The binding site on this Bet v I/Major latex protein domain-containing protein from Pentapetalae posed a problem of mixed chemistry. Leucines, isoleucines and phenylalanines lay among tyrosine hydroxyls, histidines and lysines, so a binder had to cover greasy surface without stranding polar groups away from water.

Target sequence: MGVFTYTDESTSVIPPPRLFKALVLEADTLIPKIAPQSVKSAEIVEGDGGVGTIKKISFGEGSHYSYVKHRIDGLDKDNFVYSYSLVEGDALSDKVEKISYEIKLVASADGGSIIKSSSNYHTTGDVEIKEEDVKAGKEKATDLFKLIENYLVANPDAYN

Starting minibinder, 64 residues: SKEEIIEQALEMAREAKRNGMSLIEIINLLEAFAIQHPDLDDEEWSELLQRIAEILFGDDDDDQ

The predicted pose of the binder on its target:
């Protein structure tokens, strides 16, 4: 019966429209000529594809997790805000009933982005989440952000 | 074993890409994964992420 919130702020040289497109919007264009609509490969369990929609993503055999269910909590393309929740799946431990995420991009004075992110761990019972564990996990996951940024810098036509 | 966990994470990344998960959703899934596997050291983690990035931005021929 608790919520542990971890927030972080970082920067990128990539401007918010391009970065938001890469991080949030272009998932369904990874294979634009063969499979342009990624929503078709994910199962919509509830909703119409907008806010409140629950998507089930199944990973299949050999994958570390079997599936996740994501609920879309908010999408504001004009202000570069995306929020969703992991509401079910093997990525949740028996101590965590839901994790809610939000990312917001703000233009920086240098032409890039300020990246504001949060993770909200909703625990079962009186389970305690250790901040140091979440911080370490977030730092490790943020290394992938850097690799994505490097890709966007090296490939100026991607996600424009 | 660690090798099995790494291969399972790589397969998860392939399936996440195939199923159209957004990059931010994949990053956050890896956050949860990292919390659950503190036994991967920094070098092992760095190598895993490099391989995941290659999957995410790599050749589309694997779809055929």
């Amino acid at each position: 019966m608790g919520v542990f919130t971890y927030t972080d702020e970082s920067t990128s040289v990539i401007p918010p429209p391009r970065l938001f497109k890469a991080l949030v919007l272009e998932a369904d264009t990874l294979i634009p000529k063969i499979a342009p609509q990624s929503v078709k490969s994910a199962e919509i369990v509830e909703g119409d594809g907008g806010v409140g929609t629950i998507k089930k993503i199944s990973f299949g055999e050999g994958s570390h997790y079997s599936y996740v269910k994501h609920r879309i909590d908010g999408l504001d393309k004009d202000n570069f805000v995306y929020s969703y929740s992991l509401v079910e799946g093997d990525a949740l431990s028996d101590k965590v009933e839901k994790i809610s995420y939000e990312i917001k991009l703000v233009a920086s004075a240098d032409g890039g982005s300020i990246i504001k992110s949060s993770s909200n761990y909703h625990t079962t019972g009186d389970v305690e989440i250790k901040e140091e564990d979440v911080k370490a996990g977030k730092e490790k996951a943020t290394d992938l952000f850097k690799l994505i940024e490097n890709y966007l810098v090296a490939n100026p036509d991607a996600y424009n | 074993s660690k090798e099995e966990i790494i291969e399972q994470a790589l397969e998860m990344a392939r399936e996440a890409k195939r199923n159209g998960m957004s990059l931010i959703e994949i990053i956050n899934l890896l956050e949860a994964f990292a919390i659950q596997h503190p036994d991967l050291d920094d070098e092992e983690w760095s190598e895993l992420l490099q391989r995941i990035a290659e999957i995410l931005f790599g050749d589309d021929d694997d779809d055929q």

The binder's second helix ran through the middle of the site. Its first helix lay along target residues I57 to Y65, and its third against the target helix spanning K140 to Y151. All structures and changes in binding were computed predictions, with nothing measured at the bench. Each candidate was compared with its parent, the best design up to that point.

## Candidate 1

A9->H, I35->N and Q64->I had a negative predicted effect. Binder I35 had rested against target Y121 and V134, whereas asparagine only grazed that area, probably a poor exchange of hydrophobic surface for an amide. Binder positions 9 and 64 made little or no contact in either form, although binder M12 lost its contact with target S63 to Y65.

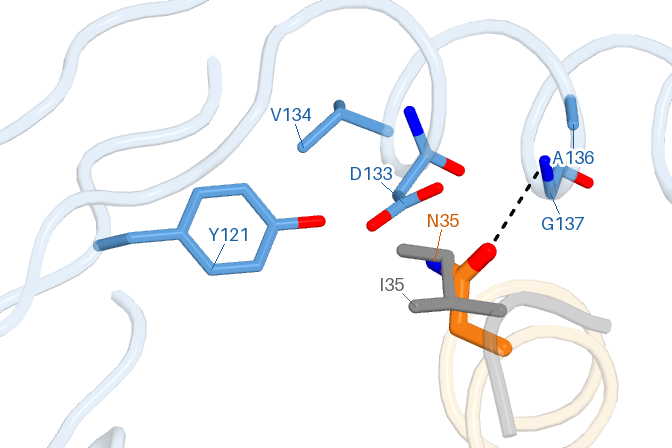
I35->N near target Y121 and V134, with the old side chain in gray, the new one in orange and target residues in blue. Dashes in these pictures mark polar contacts in a single prediction; the discussion ignores those that don't recur across predictions.

## Candidate 2

For E25->R with F33->L, the predicted effect was negative. Arginine kept the hydrogen bond to target Y82 but lost the salt bridge to target K55, putting like charges near each other. Leucine gave up the phenylalanine's contacts with target H64 and Y65. The binder shifted, and its Q8 detached from target H64. Either mutation could have been responsible.

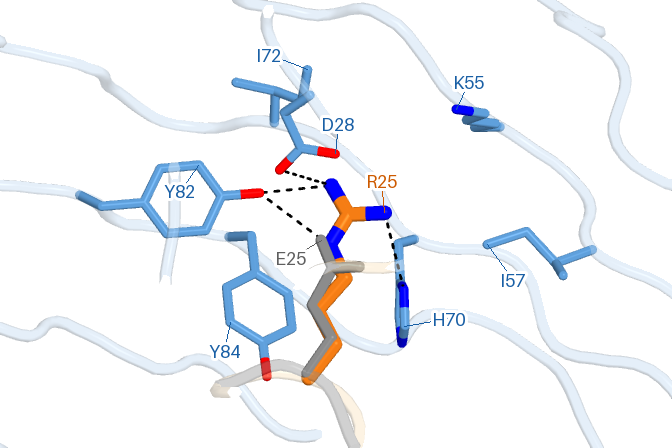
E25->R among target K55, H70, Y82 and Y84.

## Candidate 3

Combining E25->V, Q36->L and L49->F gave a negative predicted effect. Valine could not pair with target K55 or Y82, and binder L36 traded hydrogen bonds to target Y65 and A91 for contacts around K95. Binder F49 met target K140 instead of D143 and L144. The binder settled differently, perhaps because the lost polar contacts had helped to position it.

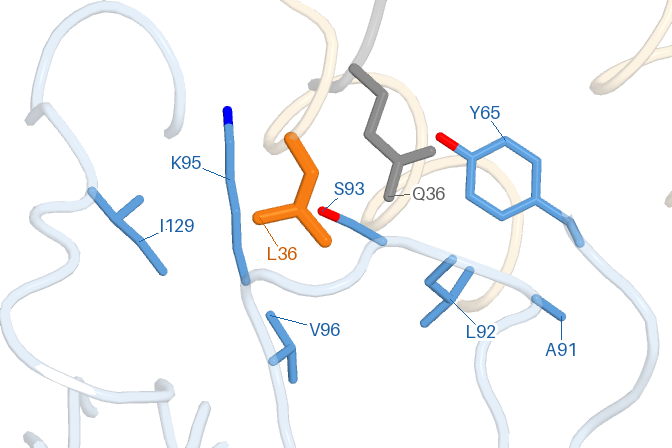
Q36->L with target Y65, A91, S93, K95 and V96.

## Candidate 4

L30->M and F57->W were about neutral in predicted effect and were not kept. Methionine covered target L144 as leucine had, and tryptophan added target L147 to the existing contacts with I148 and Y151. A few contacts lapsed elsewhere, including that of binder L56 with target L144. Both positions appeared to tolerate another sizeable hydrophobic residue.

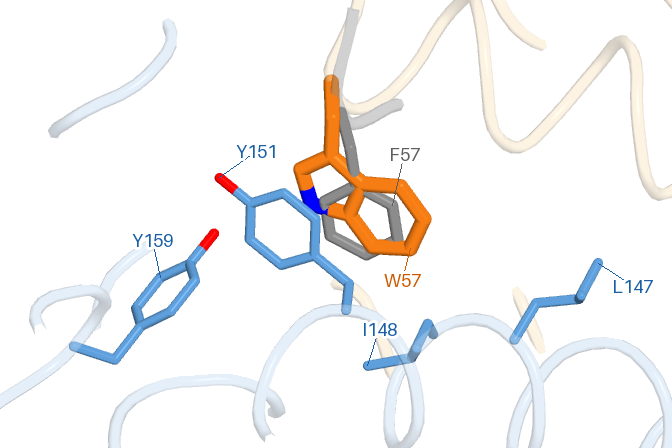
F57->W beside target L147, I148 and Y151.

## Candidate 5

The predicted effect of A16->V with L56->V was strongly negative. Binder V16 pressed more closely on target F59, while V56 no longer reached target L144. Candidate 4 had lost the L144 contact harmlessly, so that alone seemed an insufficient explanation. Extra bulk at position 16 may have displaced the first helix, which lost contacts with target S58, S63 and H64.

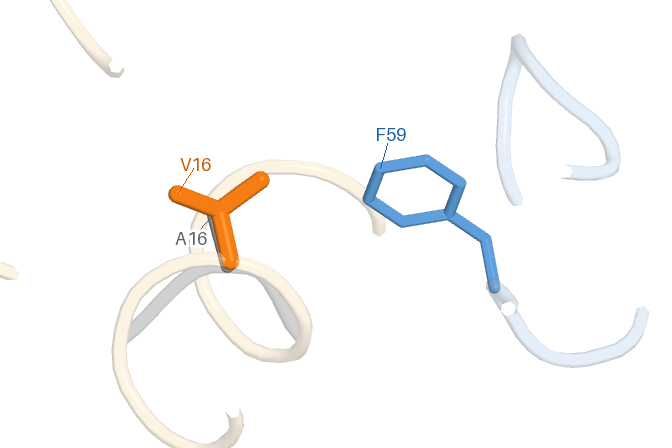
A16->V next to target F59.

## Candidate 6

Q8->E, M12->L and Q36->H together produced a negative predicted effect. Binder position 8 stopped hydrogen bonding to target H64, and the leucine retained target F59 and Y65 but lost S63 and H64. Binder H36 still bonded to the backbone of target A91, but no longer to Y65. All three mutations thus thinned contact with one target loop, a plausible shared cause.

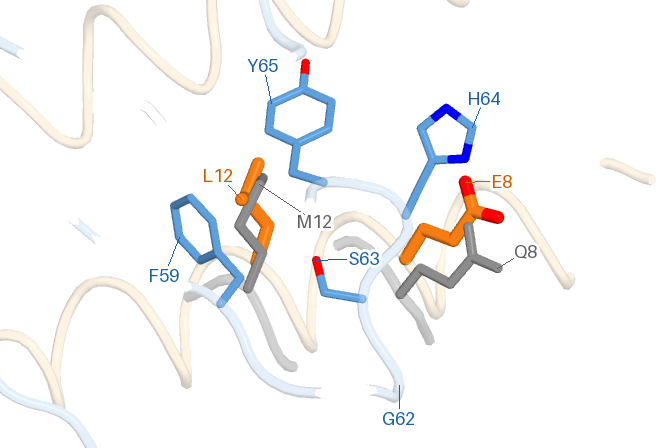
M12->L and Q8->E along target F59, S63, H64 and Y65.

## Candidate 7

With L56->P and D60->S, the predicted effect was negative. Serine gave the binder's tail a new contact with target Y159, but proline lost target L144, and neighboring binder F57 came away from target I148. Proline lacks the backbone NH used in helical hydrogen bonds and may have distorted the end of the third helix.

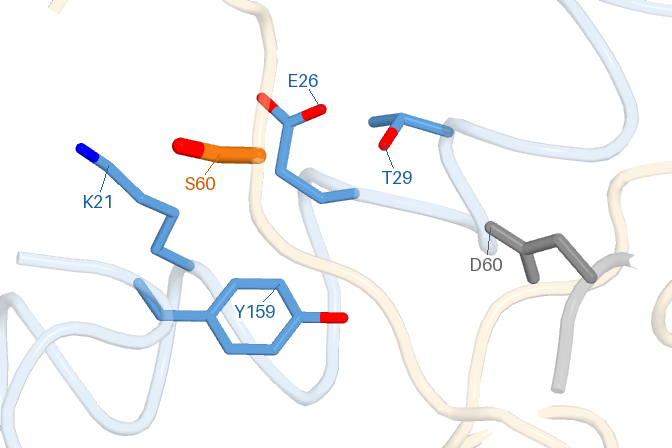
D60->S near target T29 and Y159, with the old binder superimposed on the new pose.

## Candidate 8

E7->Q and Q50->E had essentially no predicted effect, and the parent was retained. Before and after mutation, these positions only skimmed target G62 and L147, respectively. Swapping acid and amide probably mattered little at the edge of the interface.

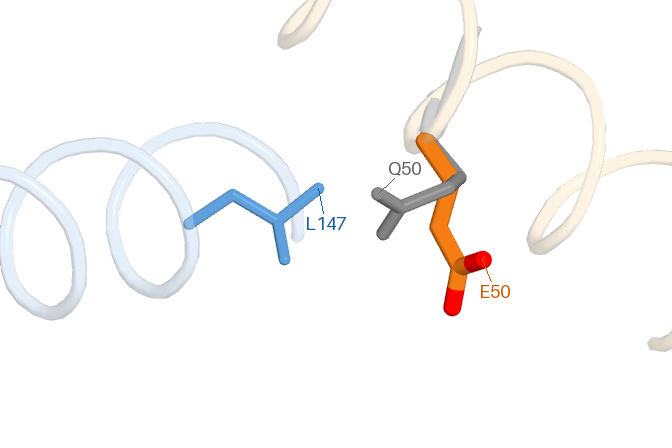
Q50->E near target L147.

## Candidate 9

Pairing E11->N with W45->L had a negative predicted effect. Asparagine gained a hydrogen bond to the backbone of target G62 but lost contact with S63. Leucine still touched target K140 but lacked the indole NH to bond with its backbone. Binder L40 also lost its hydrogen bond to that lysine, and a new salt bridge from binder D42 apparently did not compensate.

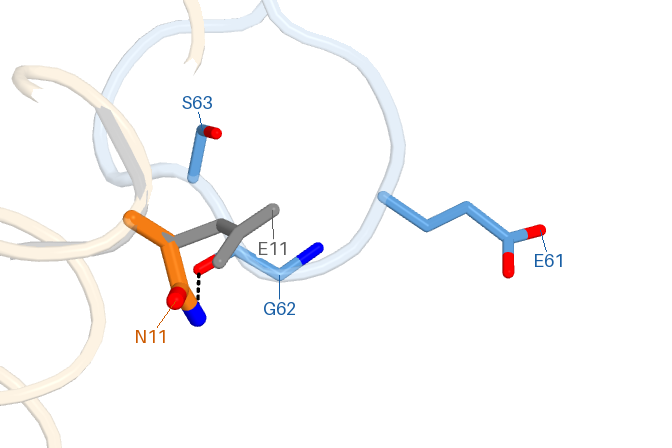
E11->N beside target E61, G62 and S63.

## Candidate 10

Q8->Y, E25->L and L30->E had a large negative predicted effect. Tyrosine left target H64 for F59, leucine forfeited the polar contacts with target K55 and Y82, and glutamate scarcely reached target L144. The binder moved as a whole. Removing a charge from polar surroundings while adding one beside a hydrophobic patch likely mismatched both places.

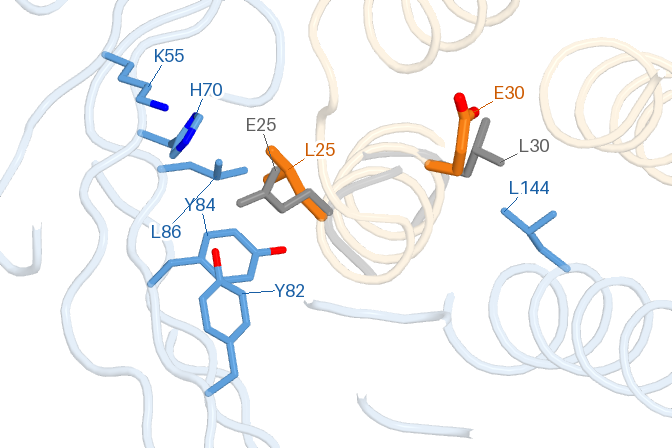
E25->L and L30->E with target K55, Y82, Y84 and L144.

## Candidate 11

For F33->L plus Q36->T, the predicted effect was strongly negative. Leucine made no lasting target contact, and the shorter threonine lost the hydrogen bonds to target Y65 and A91. Binder Q8 also stopped bonding to target H64. Candidate 2 had shown similar losses, suggesting that the F33 ring supported this target loop, although F33->L was never tested alone.

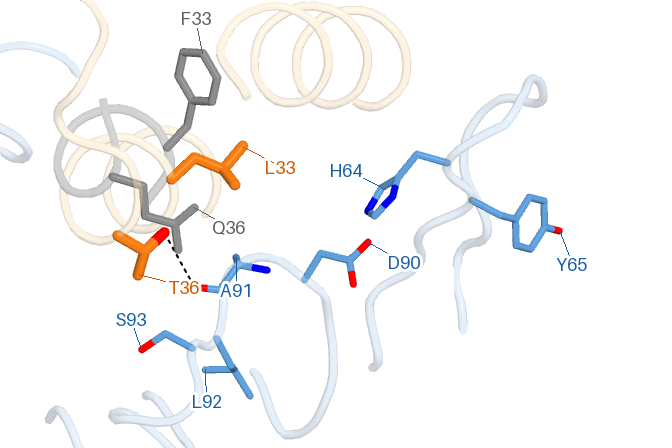
Q36->T and F33->L near target H64, Y65, A91 and S93.

## Candidate 12

W45->M and A53->V gave a positive predicted effect, and this candidate became the parent. Methionine stayed against target K140 without the hydrogen bond to its backbone, and valine stayed against target L147, possibly covering it better than alanine. Binder D42 formed a salt bridge with target K140, but it had also done so in candidates 9 and 11. The contacts did not clearly explain the gain.

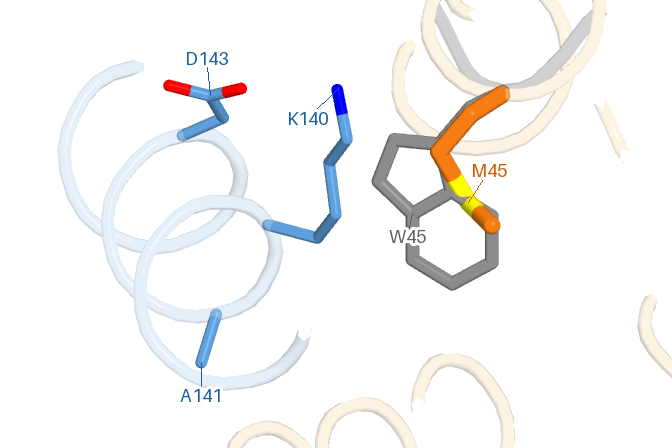
W45->M beside target K140, A141 and D143.

## Candidate 13

The predicted effect of N28->H, A32->L and the reversion M45->W was positive, and all three joined V53 in the new parent. Histidine kept the hydrogen bond to target Y84 and the contact with Y101, while also lying against Y84. Leucine reached target I99 and Y121, apparently filling space that alanine had left open. Tryptophan restored the bond to the backbone of target K140. Each change was chemically reasonable, but their contributions could not be separated.

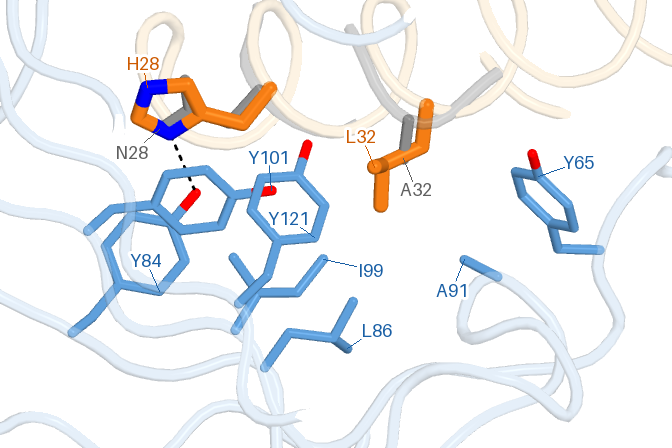
A32->L and N28->H among target Y84, I99, Y101 and Y121.

## Candidate 14

R18->S, L23->A and I27->R were strongly negative in predicted effect. Binder R18 had been marginal to the interface. Alanine preserved the backbone hydrogen bond to the target's own L23, but neither it nor binder R27 touched target I148. The arginine lay against target A141, L144 and F145, where burying a charge was probably costly.

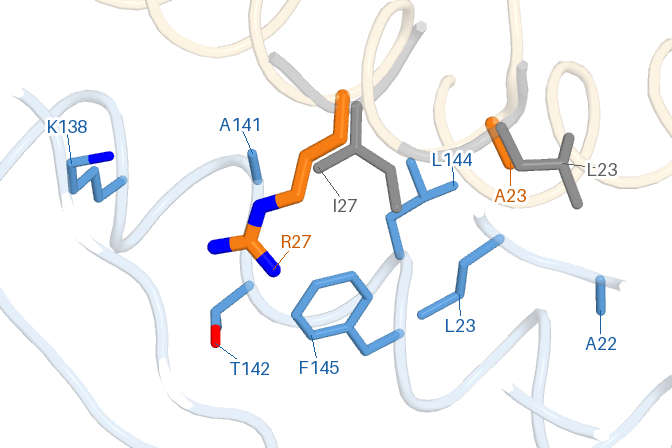
I27->R and L23->A with target L23, A141, L144 and F145.

## Candidate 15

Introducing E15->M, H28->Y and A34->E had a large negative predicted effect. Tyrosine remained against target Y84 and Y101 but lost the hydrogen bond to Y84 that both asparagine and histidine had made. Binder positions 15 and 34 kept their target partners, F59 and K140. A poor fit at position 28 was plausible, though the other mutations could have contributed.

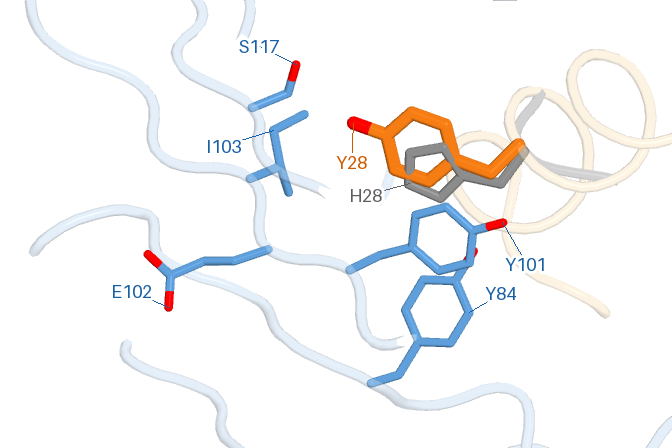
H28->Y near target Y84, Y101 and I103.

## Candidate 16

With H28->W, Q50->L and V53->Y, the predicted effect was strongly negative. Tryptophan extended to target Y82, E102 and I103 but made no hydrogen bond to Y84, and binder E25 lost contact with target H70. Binder Y53 added target Y151, while L50 remained peripheral. The larger rings touched more of the target but may have crowded the interface.

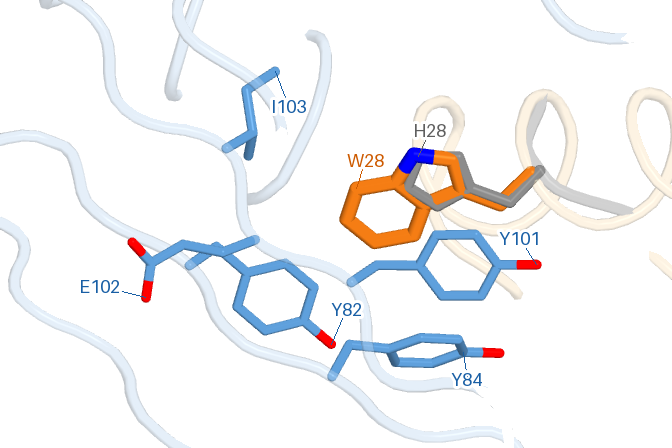
H28->W among target Y82, Y84, Y101 and I103.

## The best design and what the target favored

Candidate 13 was the best overall. It carried N28->H, A32->L and A53->V, whose combined predicted effect relative to the start was strongly positive, and its interface was modelled with confidence.

Final sequence: SKEEIIEQALEMAREAKRNGMSLIEIIHLLELFAIQHPDLDDEEWSELLQRIVEILFGDDDDDQ

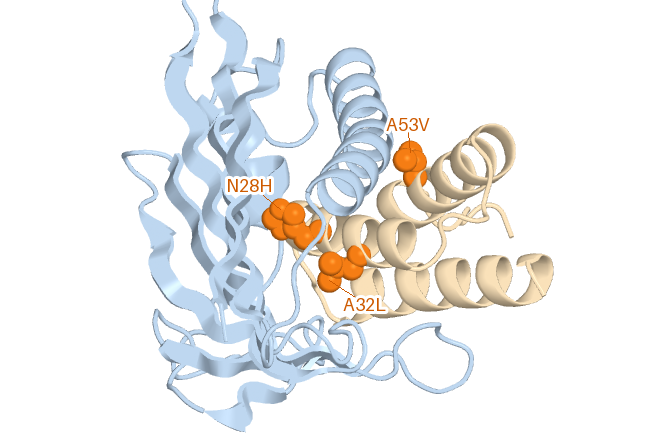
The final complex, with the target in pale blue, the binder in pale orange and side chains that differ from the start as orange spheres.

Because mutations came in groups, the preferences at single positions were inferences. The predictions favored a central binder helix with hydrophobic L23, I27 and L30 facing the target patch of L144, F145 and I148, and with L32 reaching target I99 and Y121. Among these sat polar residues with specific partners: binder E25 for target Y82, a compact hydrogen-bonding residue such as H28 for target Y84, and Q36 for target Y65 and A91. The salt bridge from E25 to target K55 was absent from the final model, so it appeared dispensable.

On the flanks, the predictions favored binder Q8, M12 and an aromatic F33 around target H64 and Y65. Along the target helix, the best design placed binder W45 at target K140, a modest hydrophobic V53 at L147 and an aromatic residue 57 near Y151, with methionine also tolerated at binder position 45. The predictions disfavored designs with charge at binder positions 27 or 30, large aromatic rings at 28, replacements for E25 or Q36, or valine or proline at 56.